Edits to an antibody Fv modelled against a RelE/ParE family toxin

The target is a type II toxin-antitoxin system RelE/ParE family toxin from Isosphaeraceae, or possibly one domain of it: MKYRVVVTARARADAVEAFRWMFERSPDAAARWYVGLEKAIAALAETPMRHPVAEEESEHLGIPLRQMLYGRRRGVHRILFSIEHDVVTLHFIRHGAQGPIEH

The starting binder is an antibody Fv: VH: QVQLVQSGAEVKKPGASVKVSCKASGYNFTDHYMHWVRQAPGQGLEWMGWIDPEDGETNYTQMFQGRVTMTRDTSISTAYMEVSRLRSDDTAVYYCARDRPDSNSGWSLDVWGKGTTVTVSS VL: QSALTQPPSASGSPGQSVTISCTGTSSDVDRFLYVSWYQQHPGKAPKLMIYENSKRPSGVPDRFSGSKSGNTASLTVSGLQAEDEADYYCSSTGPNYNLVFGGGTKLTVL

Modelled complex:
């Protein structure tokens, strides 16, 4: 089954913020990170349930969220998304060291 | 074609060092972490560490801290793993394997070298 | 000792299904979120069969499937064939971005 992937304005803003932060340190690394992020997001069209439930965030926000980890070390990000019918909706993209999501 | 070609078998005495090479071809060498995994005769897979070929940063398993060095030469797309102060229980097949960096998180090693047998005998 | 525990052996007859388990022995930490599975025939390098808990690389038959619930991952091999006789290892990413392998399971096709 193939899902339609939708990126919210908040998630898009999160991605831009992360890209800018990385770009100031290494333009080449930021470019590769962004290309990989786009591929990771597009891949959510297939079997998005393979990514684990984000239990704390789901309880905090009152919606069932899953998390996809993207990256390997100081560039690791958590991509928080929900699944409703055949639609995957990206809500947040958070750096691995960031605190809980605020309302 | 993506492949990892490792250097040939080595026979060493205890206390010596061994350096194994792993030459990558068919992909952009700096885009994929390189892992080293060993397997003693009749035993399971044991992770040794990884190197990021882009900047040379490494992460080693605690058991090998102080005895292993992982390096790379990006001009020839080659990773290296050196173990010093060899012991008889270091006898194993040593593999290099690259990480699958696509849309994933977590390590998944999608291409493996054929392995390098290192025999340490007194 | 591995932080991932597998049964040392499993078996089935041709055409049957076999499930191999992989259980985390440390506390339920977020760092064991994704499990991969590798197949290894004698004298050969391991081959990636499943990544990201349930995704198959190109060229891996769909009779190999993976799942994960809590601290336990499973590899299911359906429609067993003689060539499926091999060692199978699970792996995950540990808390310091290290790689952890399970102890391995020898699958025998009767």
């Amino acid at each position: 089954m193939k899902y339609r992937v939708v990126v919210t304005a908040r998630a898009r803003a999160d991605a831009v913020e992360a890209f800018r932060w990385m770009f100031e340190r290494s333009p080449d690394a930021a470019a590769r990170w962004y290309v990989g992020l786009e591929k990771a997001i597009a891949a959510l069209a297939e079997t998005p349930m393979r990514h684990p439930v984000a239990e704390e965030e789901s309880e905090h926000l009152g919606i069932p969220l899953r998390q996809m980890l993207y990256g390997r070390r100081r560039g690791v990000h958590r991509i928080l998304f929900s699944i409703e019918h055949d639609v995957v909706t990206l809500h947040f993209i958070r750096h691995g060291a960031q605190g809980p999501i605020e309302h | 074609q993506v492949q990892l070609v490792q250097s040939g078998a080595e026979v060493k005495k205890p206390g010596a060092s061994v350096k194994v090479s792993c030459k990558a071809s068919g992909y952009n060498f700096t885009d994929h972490y390189m892992h080293w995994v060993r397997q003693a005769p009749g035993q399971g897979l044991e992770w040794m560490g990884w190197i990021d070929p882009e900047d040379g940063e490494t992460n080693y398993t605690q058991m090998f801290q102080g005895r292993v060095t992982m390096t790379r030469d990006t001009s020839i797309s080659t990773a290296y793993m050196e173990v010093s102060r060899l012991r008889s229980d270091d006898t194993a097949v040593y593999y290099c394997a690259r990480d699958r960096p696509d849309s994933n998180s977590g390590w998944s090693l999608d291409v493996w070298g054929k392995g390098t047998t290192v025999t340490v005998s007194s | 000792q591995s932080a991932l525990t597998q049964p040392p052996s499993a078996s089935g007859s041709p055409g049957q299904s076999v499930t191999i388990s992989c259980t985390g022995t440390s506390s339920d930490v977020d760092r064991f979120l994704y499990v991969s599975w590798y197949q290894q025939h004698p004298g050969k390098a391991p081959k990636l069969m499943i990544y990201e808990n349930s995704k198959r690389p190109s060229g891996v038959p769909d009779r190999f499937s993976g799942s994960k619930s809590g601290n336990t991952a499973s590899l299911t091999v359906s429609g067993l064939q003689a060539e499926d006789e091999a060692d199978y290892y699970c792996s995950s990413t540990g808390p310091n971005y290290n790689l952890v392998f399970g102890g391995g399971t020898k699958l025998t096709v009767l």

Binder residues are prefixed H: (heavy chain) or L: (light chain), target residues have no prefix, and numbering is sequential along each chain. The site centres on a strand, Q67 to Y70, and the following loop, which carries G71, R72, R73, R74 and V76. Around them lie helical R50, loop residues H51 and P52, and strand residue R78. Initially, the heavy chain meets the loop arginines with acidic and aromatic side chains, while the light chain covers R50 to P52 and shares L69 with CDR-H3.

All structures and outcomes here are unverified predictions from computation, with nothing measured. Each round edits the best design so far, called the template, and is compared with it.

Round 1 combines H:S103N and L:Y34K, and predicted binding is much weaker. In the template, H:S103 of CDR-H3 only grazes A40. L:Y34 of CDR-L1 lies against H51, P52 and L69 and hydrogen bonds to H51 and the backbone of Q67 and L69. The variant has no reliable placement, so its contacts are unknown. Replacing that ring with a flexible cation near an arginine-rich surface is the likelier cause, although the edits are not separated.

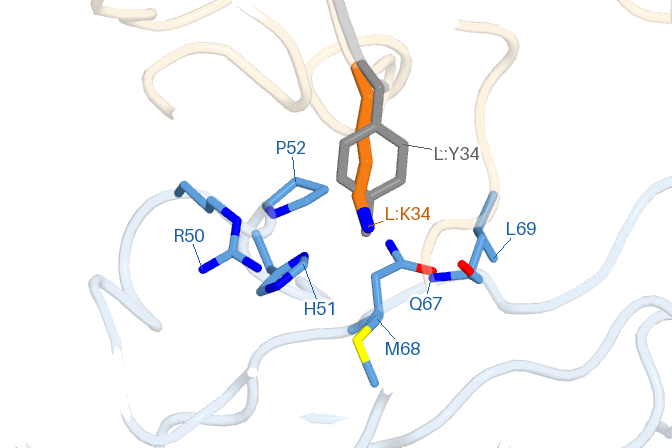
L:Y34K laid onto the template's pose near H51, P52 and L69, with the old side chain gray, the new one orange and target residues blue. Here and below, any dashes link polar atoms that lie close in one sampled model; some don't hold up in repeat predictions, and the text doesn't count them.

Round 2 makes H:N104W and H:G106I in CDR-H3, and predicted binding is about the same. H:N104 only brushes the stretch from L69 to R72, whereas tryptophan reaches A40. Isoleucine loses the backbone hydrogen bond that H:G106 makes to R72, and the H:D55 salt bridge to R74 also disappears. Gains and losses may cancel. The template is unchanged.

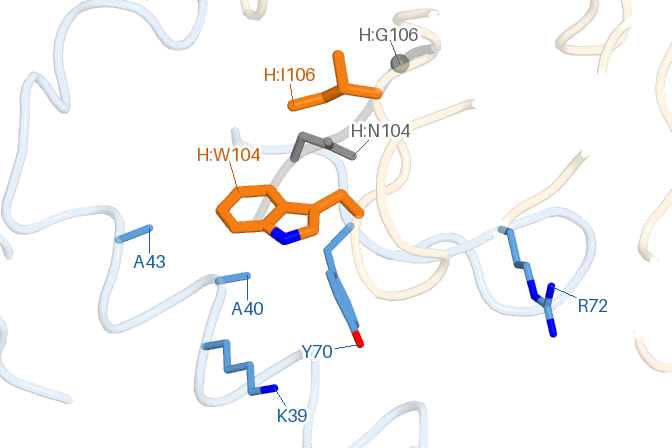
H:N104W and H:G106I, shown with A40, Y70 and R72.

With H:N104S and L:E52I, round 3 gives a poorer predicted binder that cannot be positioned with confidence. H:N104 has little contact to lose, but L:E52 of CDR-L2 forms a salt bridge with R50. Isoleucine cannot pair with that charge, which plausibly accounts for some of the decline.

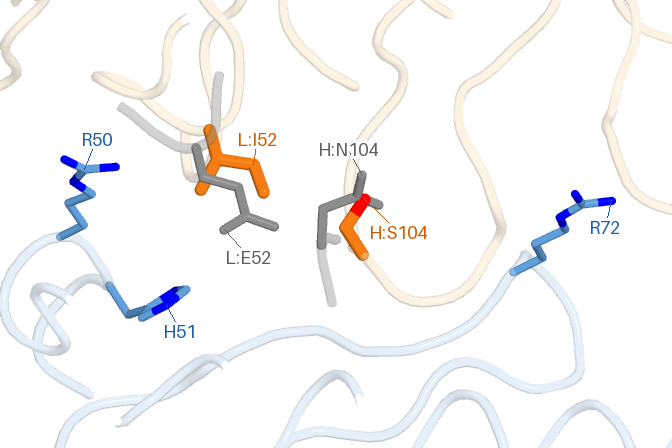
H:N104S and L:E52I, shown with R50, H51 and R72.

Round 4 introduces H:D55V and L:L33K, and the modelled interaction gets much weaker. H:D55 of CDR-H2 pairs with R73 and R74 in the template, and L:L33 of CDR-L1 rests on P52 and L69. No dependable pose emerges for the variant. Removing an acid and adding a base both make the binder more positive, which probably suits this basic site poorly.

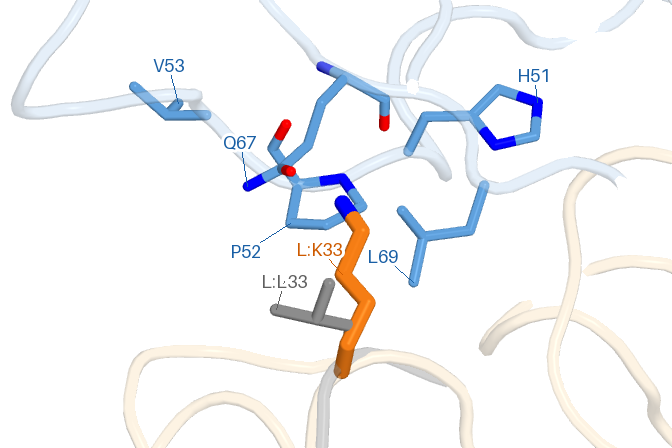
L:L33K laid onto the template's pose near P52, Q67 and L69.

The round 5 variant, H:W50Y with H:S105M, is predicted to bind worse. H:W50 of CDR-H2 offers R73 a broad aromatic face, while H:S105 of CDR-H3 touches L69 and hydrogen bonds to its backbone. Tyrosine is a smaller platform and methionine lacks the hydroxyl, but the variant's placement is too uncertain to show which matters.

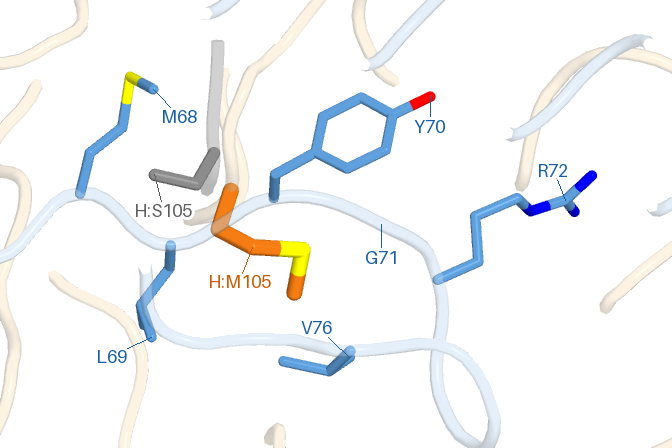
H:S105M, shown with M68, L69, Y70 and R72.

In round 6, H:D102R and H:G106F make predicted binding much weaker, leaving no trustworthy pose. H:D102 has no persistent target contact, while the backbone of H:G106 bonds to R72. A charge reversal near the arginines and a bulky ring in place of glycine could each disturb CDR-H3. Bulk alone is an incomplete explanation, since the round 2 variant accommodates isoleucine at H:106.

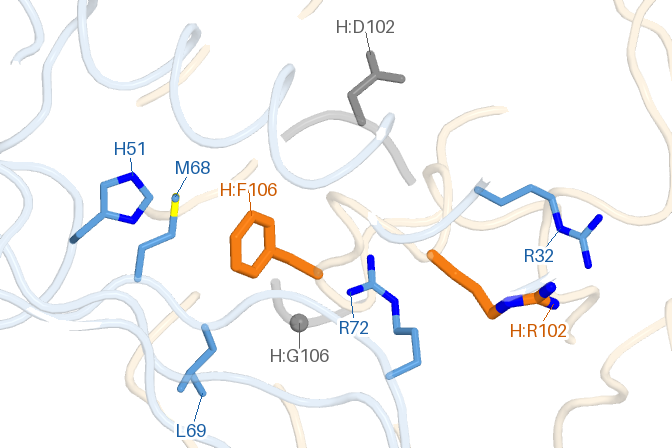
H:G106F and H:D102R laid onto the template's pose near R32, L69 and R72.

Round 7 pairs H:S105I with L:K55L and yields a better predicted binder. Isoleucine gives up the serine's bonds to L69 and settles against hydrophobic M68. In CDR-L2, L:K55 pairs with E46 but puts a positive charge beside R50; leucine keeps the R50 contact without either charge interaction. H:D55 loses its bridge to R74. Nonpolar contact and relief of repulsion may outweigh the lost bonds, though neither edit is isolated. Both enter the template.

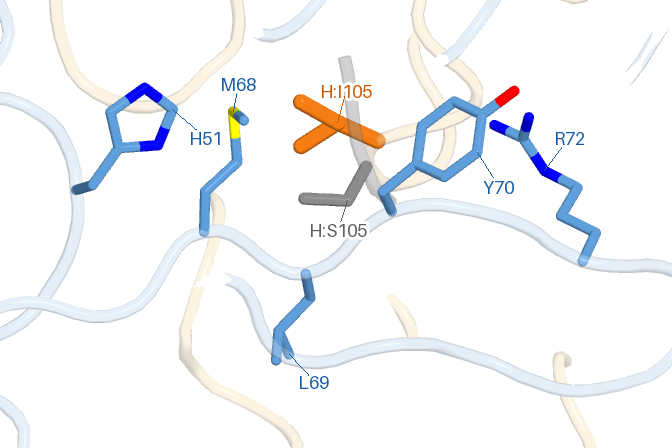
H:S105I, shown with M68, L69 and Y70.

Round 8 tests L:R31H and L:N53D, and the design is predicted to bind much worse. L:R31 of CDR-L1 makes no lasting contact, whereas L:N53 of CDR-L2 hydrogen bonds to the R50 backbone. The variant's position is unresolved. Aspartate lacks the amide hydrogen bond donor of asparagine, so it may fit that backbone poorly despite the positive side chain nearby.

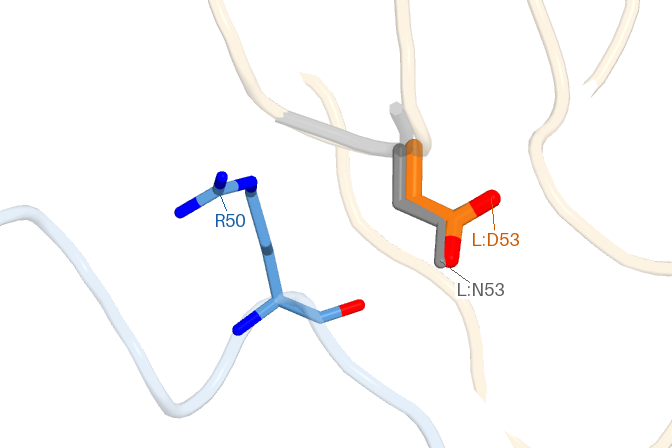
L:N53D laid onto the template's pose beside R50.

For H:D102E and L:Y34E in round 9, the modelled interaction is again much weaker, with no credible pose. The first edit is conservative and lies outside the steady contacts. The second removes the ring that spans H51, P52 and L69. Together with round 1, this suggests that a charge of either sign is a poor substitute for the tyrosine.

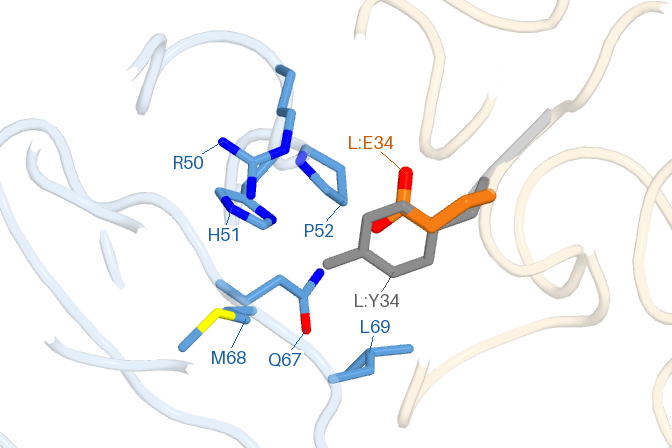
L:Y34E laid onto the template's pose near H51, P52 and L69.

Round 10 brings H:D102G and L:N53R and gives a much poorer predicted binder, whose contacts cannot be assigned. Arginine replaces the small amide bonded to the R50 backbone with a long cation that could repel R50. Glycine may also loosen CDR-H3. Every variant altered at H:D102 fares badly, but each carries another disruptive edit, so that position's role remains open.

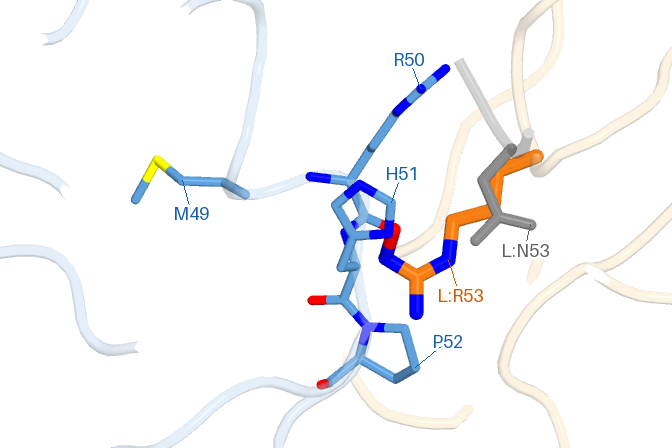
L:N53R, shown with R50, H51 and P52.

Round 11 makes H:G106S and L:L55D, and predicted binding is weaker. Aspartate keeps the leucine's contact with R50 and adds a salt bridge to it and a hydrogen bond to T47. Serine, however, loses the glycine's backbone bond to R72, and CDR-H3 shifts. H:S103 takes over the Y70 contact and G71 backbone bond that H:N104 makes in the template, and H:I105 moves from M68 to V76. This rearrangement may cost more than the new polar bonds return.

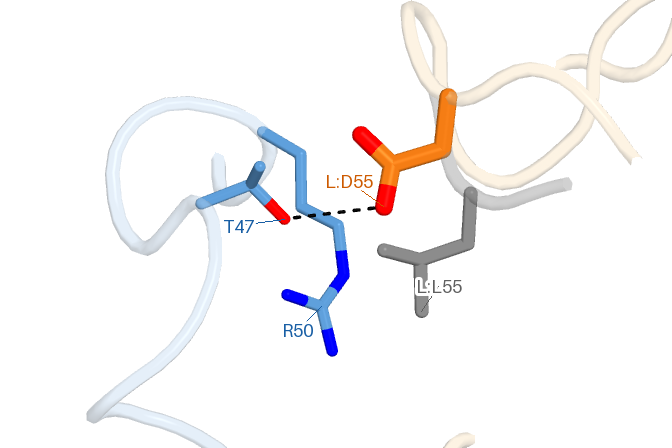
L:L55D, shown with T47 and R50.

With L:P95L and L:Y97Q in CDR-L3, round 12 is predicted to bind better. The proline has no regular contact, whereas leucine reaches L69 and R78. Glutamine retains the tyrosine's contact with V76 and also meets R72. Wider coverage of the strand and loop is a reasonable explanation for the gain, which belongs to the pair. Both edits are carried forward.

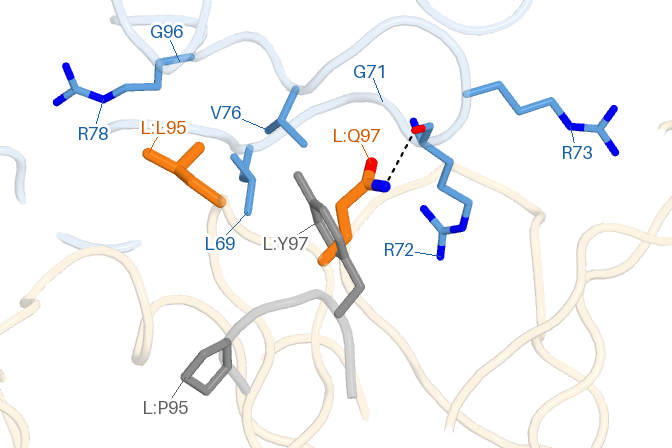
L:Y97Q and L:P95L, shown with L69, R72, V76 and R78.

Round 13 applies H:R100N and L:L33A, and the modelled interaction gets stronger. H:R100 of CDR-H3 only skims R72, and asparagine makes no steady contact. Alanine gives up most of the leucine's contact with P52 and L69. Elsewhere, H:E57 gains a salt bridge to R74 and H:N104 loses a backbone bond to R72. These contacts do not clearly explain the gain, though removing a positive charge near R72 may help. This variant becomes the template.

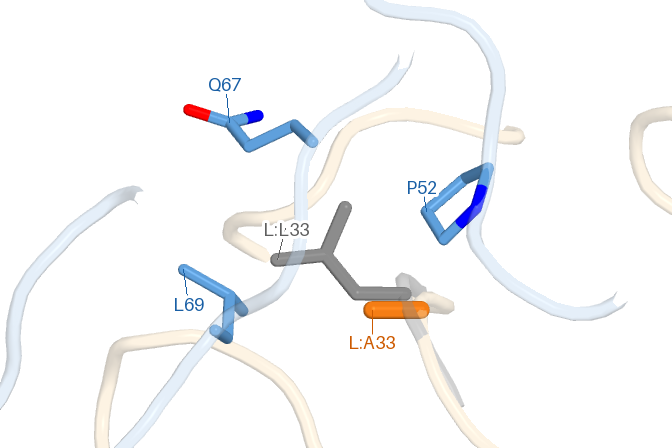
L:L33A, shown with P52, Q67 and L69.

Round 14, H:N104E with L:L55I, produces a poorer predicted binder. Glutamate preserves the asparagine's contacts with Y70 and G71 and adds a hydrogen bond to Y70 and a backbone bond to R72. Isoleucine meets R50 as leucine does. Around R73, however, the H:W50 and H:E57 packing and the H:D55 salt bridge give way to contacts from H:T30, H:D52 and H:E54. The new arrangement may hold that arginine less well.

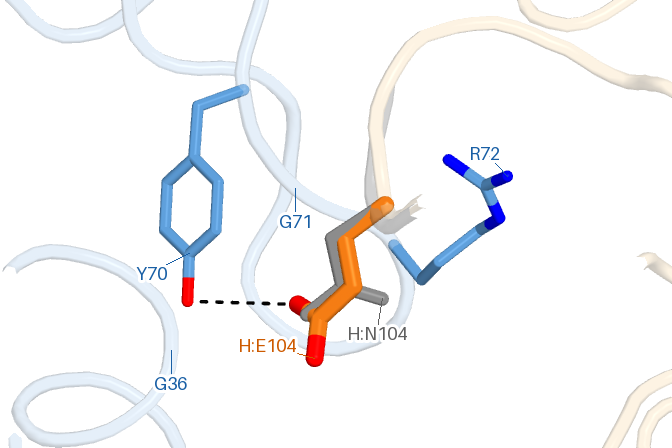
H:N104E, shown with Y70, G71 and R72.

In round 15, H:D99S and L:G94A leave predicted binding much weaker. H:D99 of CDR-H3 forms a salt bridge with R72, and serine makes no stable contact in its place. H:S103 also loses its backbone bond to R72, and H:I105 slips from M68 to L69. Neither glycine nor alanine at L:94 engages the target, so the lost charge pair is the more likely cause, although an indirect effect on CDR-L3 is possible.

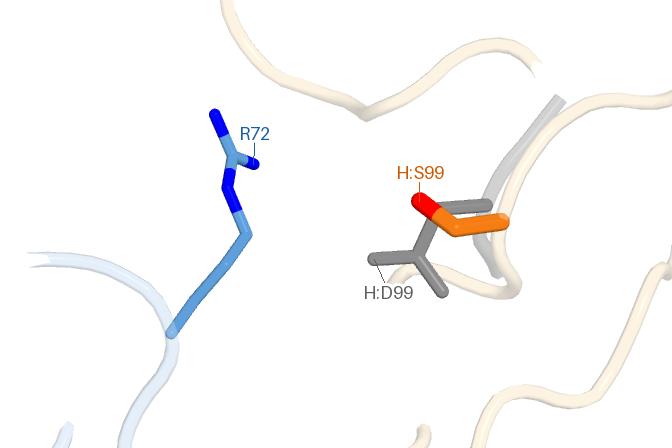
H:D99S, shown with R72.

The best design overall comes from round 13 and carries H:R100N, H:S105I, L:L33A, L:K55L, L:P95L and L:Y97Q. It is a far better predicted binder than the start, with a confidently modelled interface. In that model, L:D30 pairs with R78 and L:Q97 bonds to the R73 backbone, while L:L95 is no longer among the steady contacts.

Its sequence is: VH: QVQLVQSGAEVKKPGASVKVSCKASGYNFTDHYMHWVRQAPGQGLEWMGWIDPEDGETNYTQMFQGRVTMTRDTSISTAYMEVSRLRSDDTAVYYCARDNPDSNIGWSLDVWGKGTTVTVSS VL: QSALTQPPSASGSPGQSVTISCTGTSSDVDRFAYVSWYQQHPGKAPKLMIYENSLRPSGVPDRFSGSKSGNTASLTVSGLQAEDEADYYCSSTGLNQNLVFGGGTKLTVL

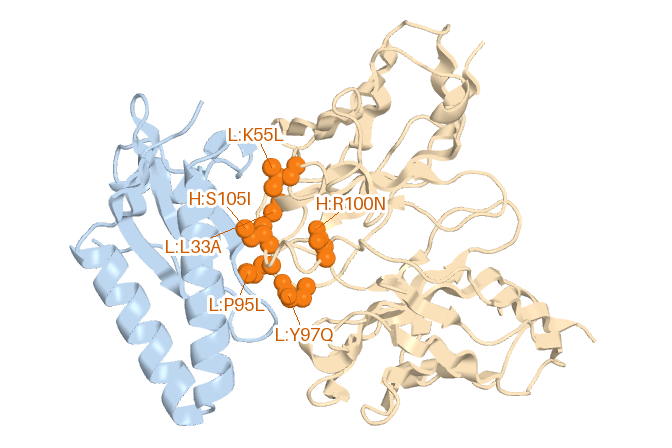
The whole final complex, with the target pale blue, the binder pale orange and side chains that differ from the start as orange spheres.

For this target, the predictions favor surrounding the loop arginines with acids and aromatic rings. R72 is held by H:D99, H:Y33 and H:W107, and R73 by H:D52, H:D55, H:E57, H:Y33 and H:W50, with H:E57 also reaching R74. Around R50, they favor an acid at L:52, a neutral amide at L:53 and leucine at L:55. Tyrosine at L:34 covers H51, P52 and L69, isoleucine at H:105 suits M68, and asparagine at H:104 with glycine at H:106 supports backbone bonds to the loop. Leucine at L:95 and glutamine at L:97 are favored together, and L:33 can be small.

The predictions disfavor adding positive charge, removing the acids that pair with R50, R72 or R73, and replacing L:Y34 with a charged residue. Added acids bring no assured gain either, since new polar bonds can accompany a shift in CDR-H3 or around R73. Because all edits come in pairs, these preferences for individual positions remain inferences.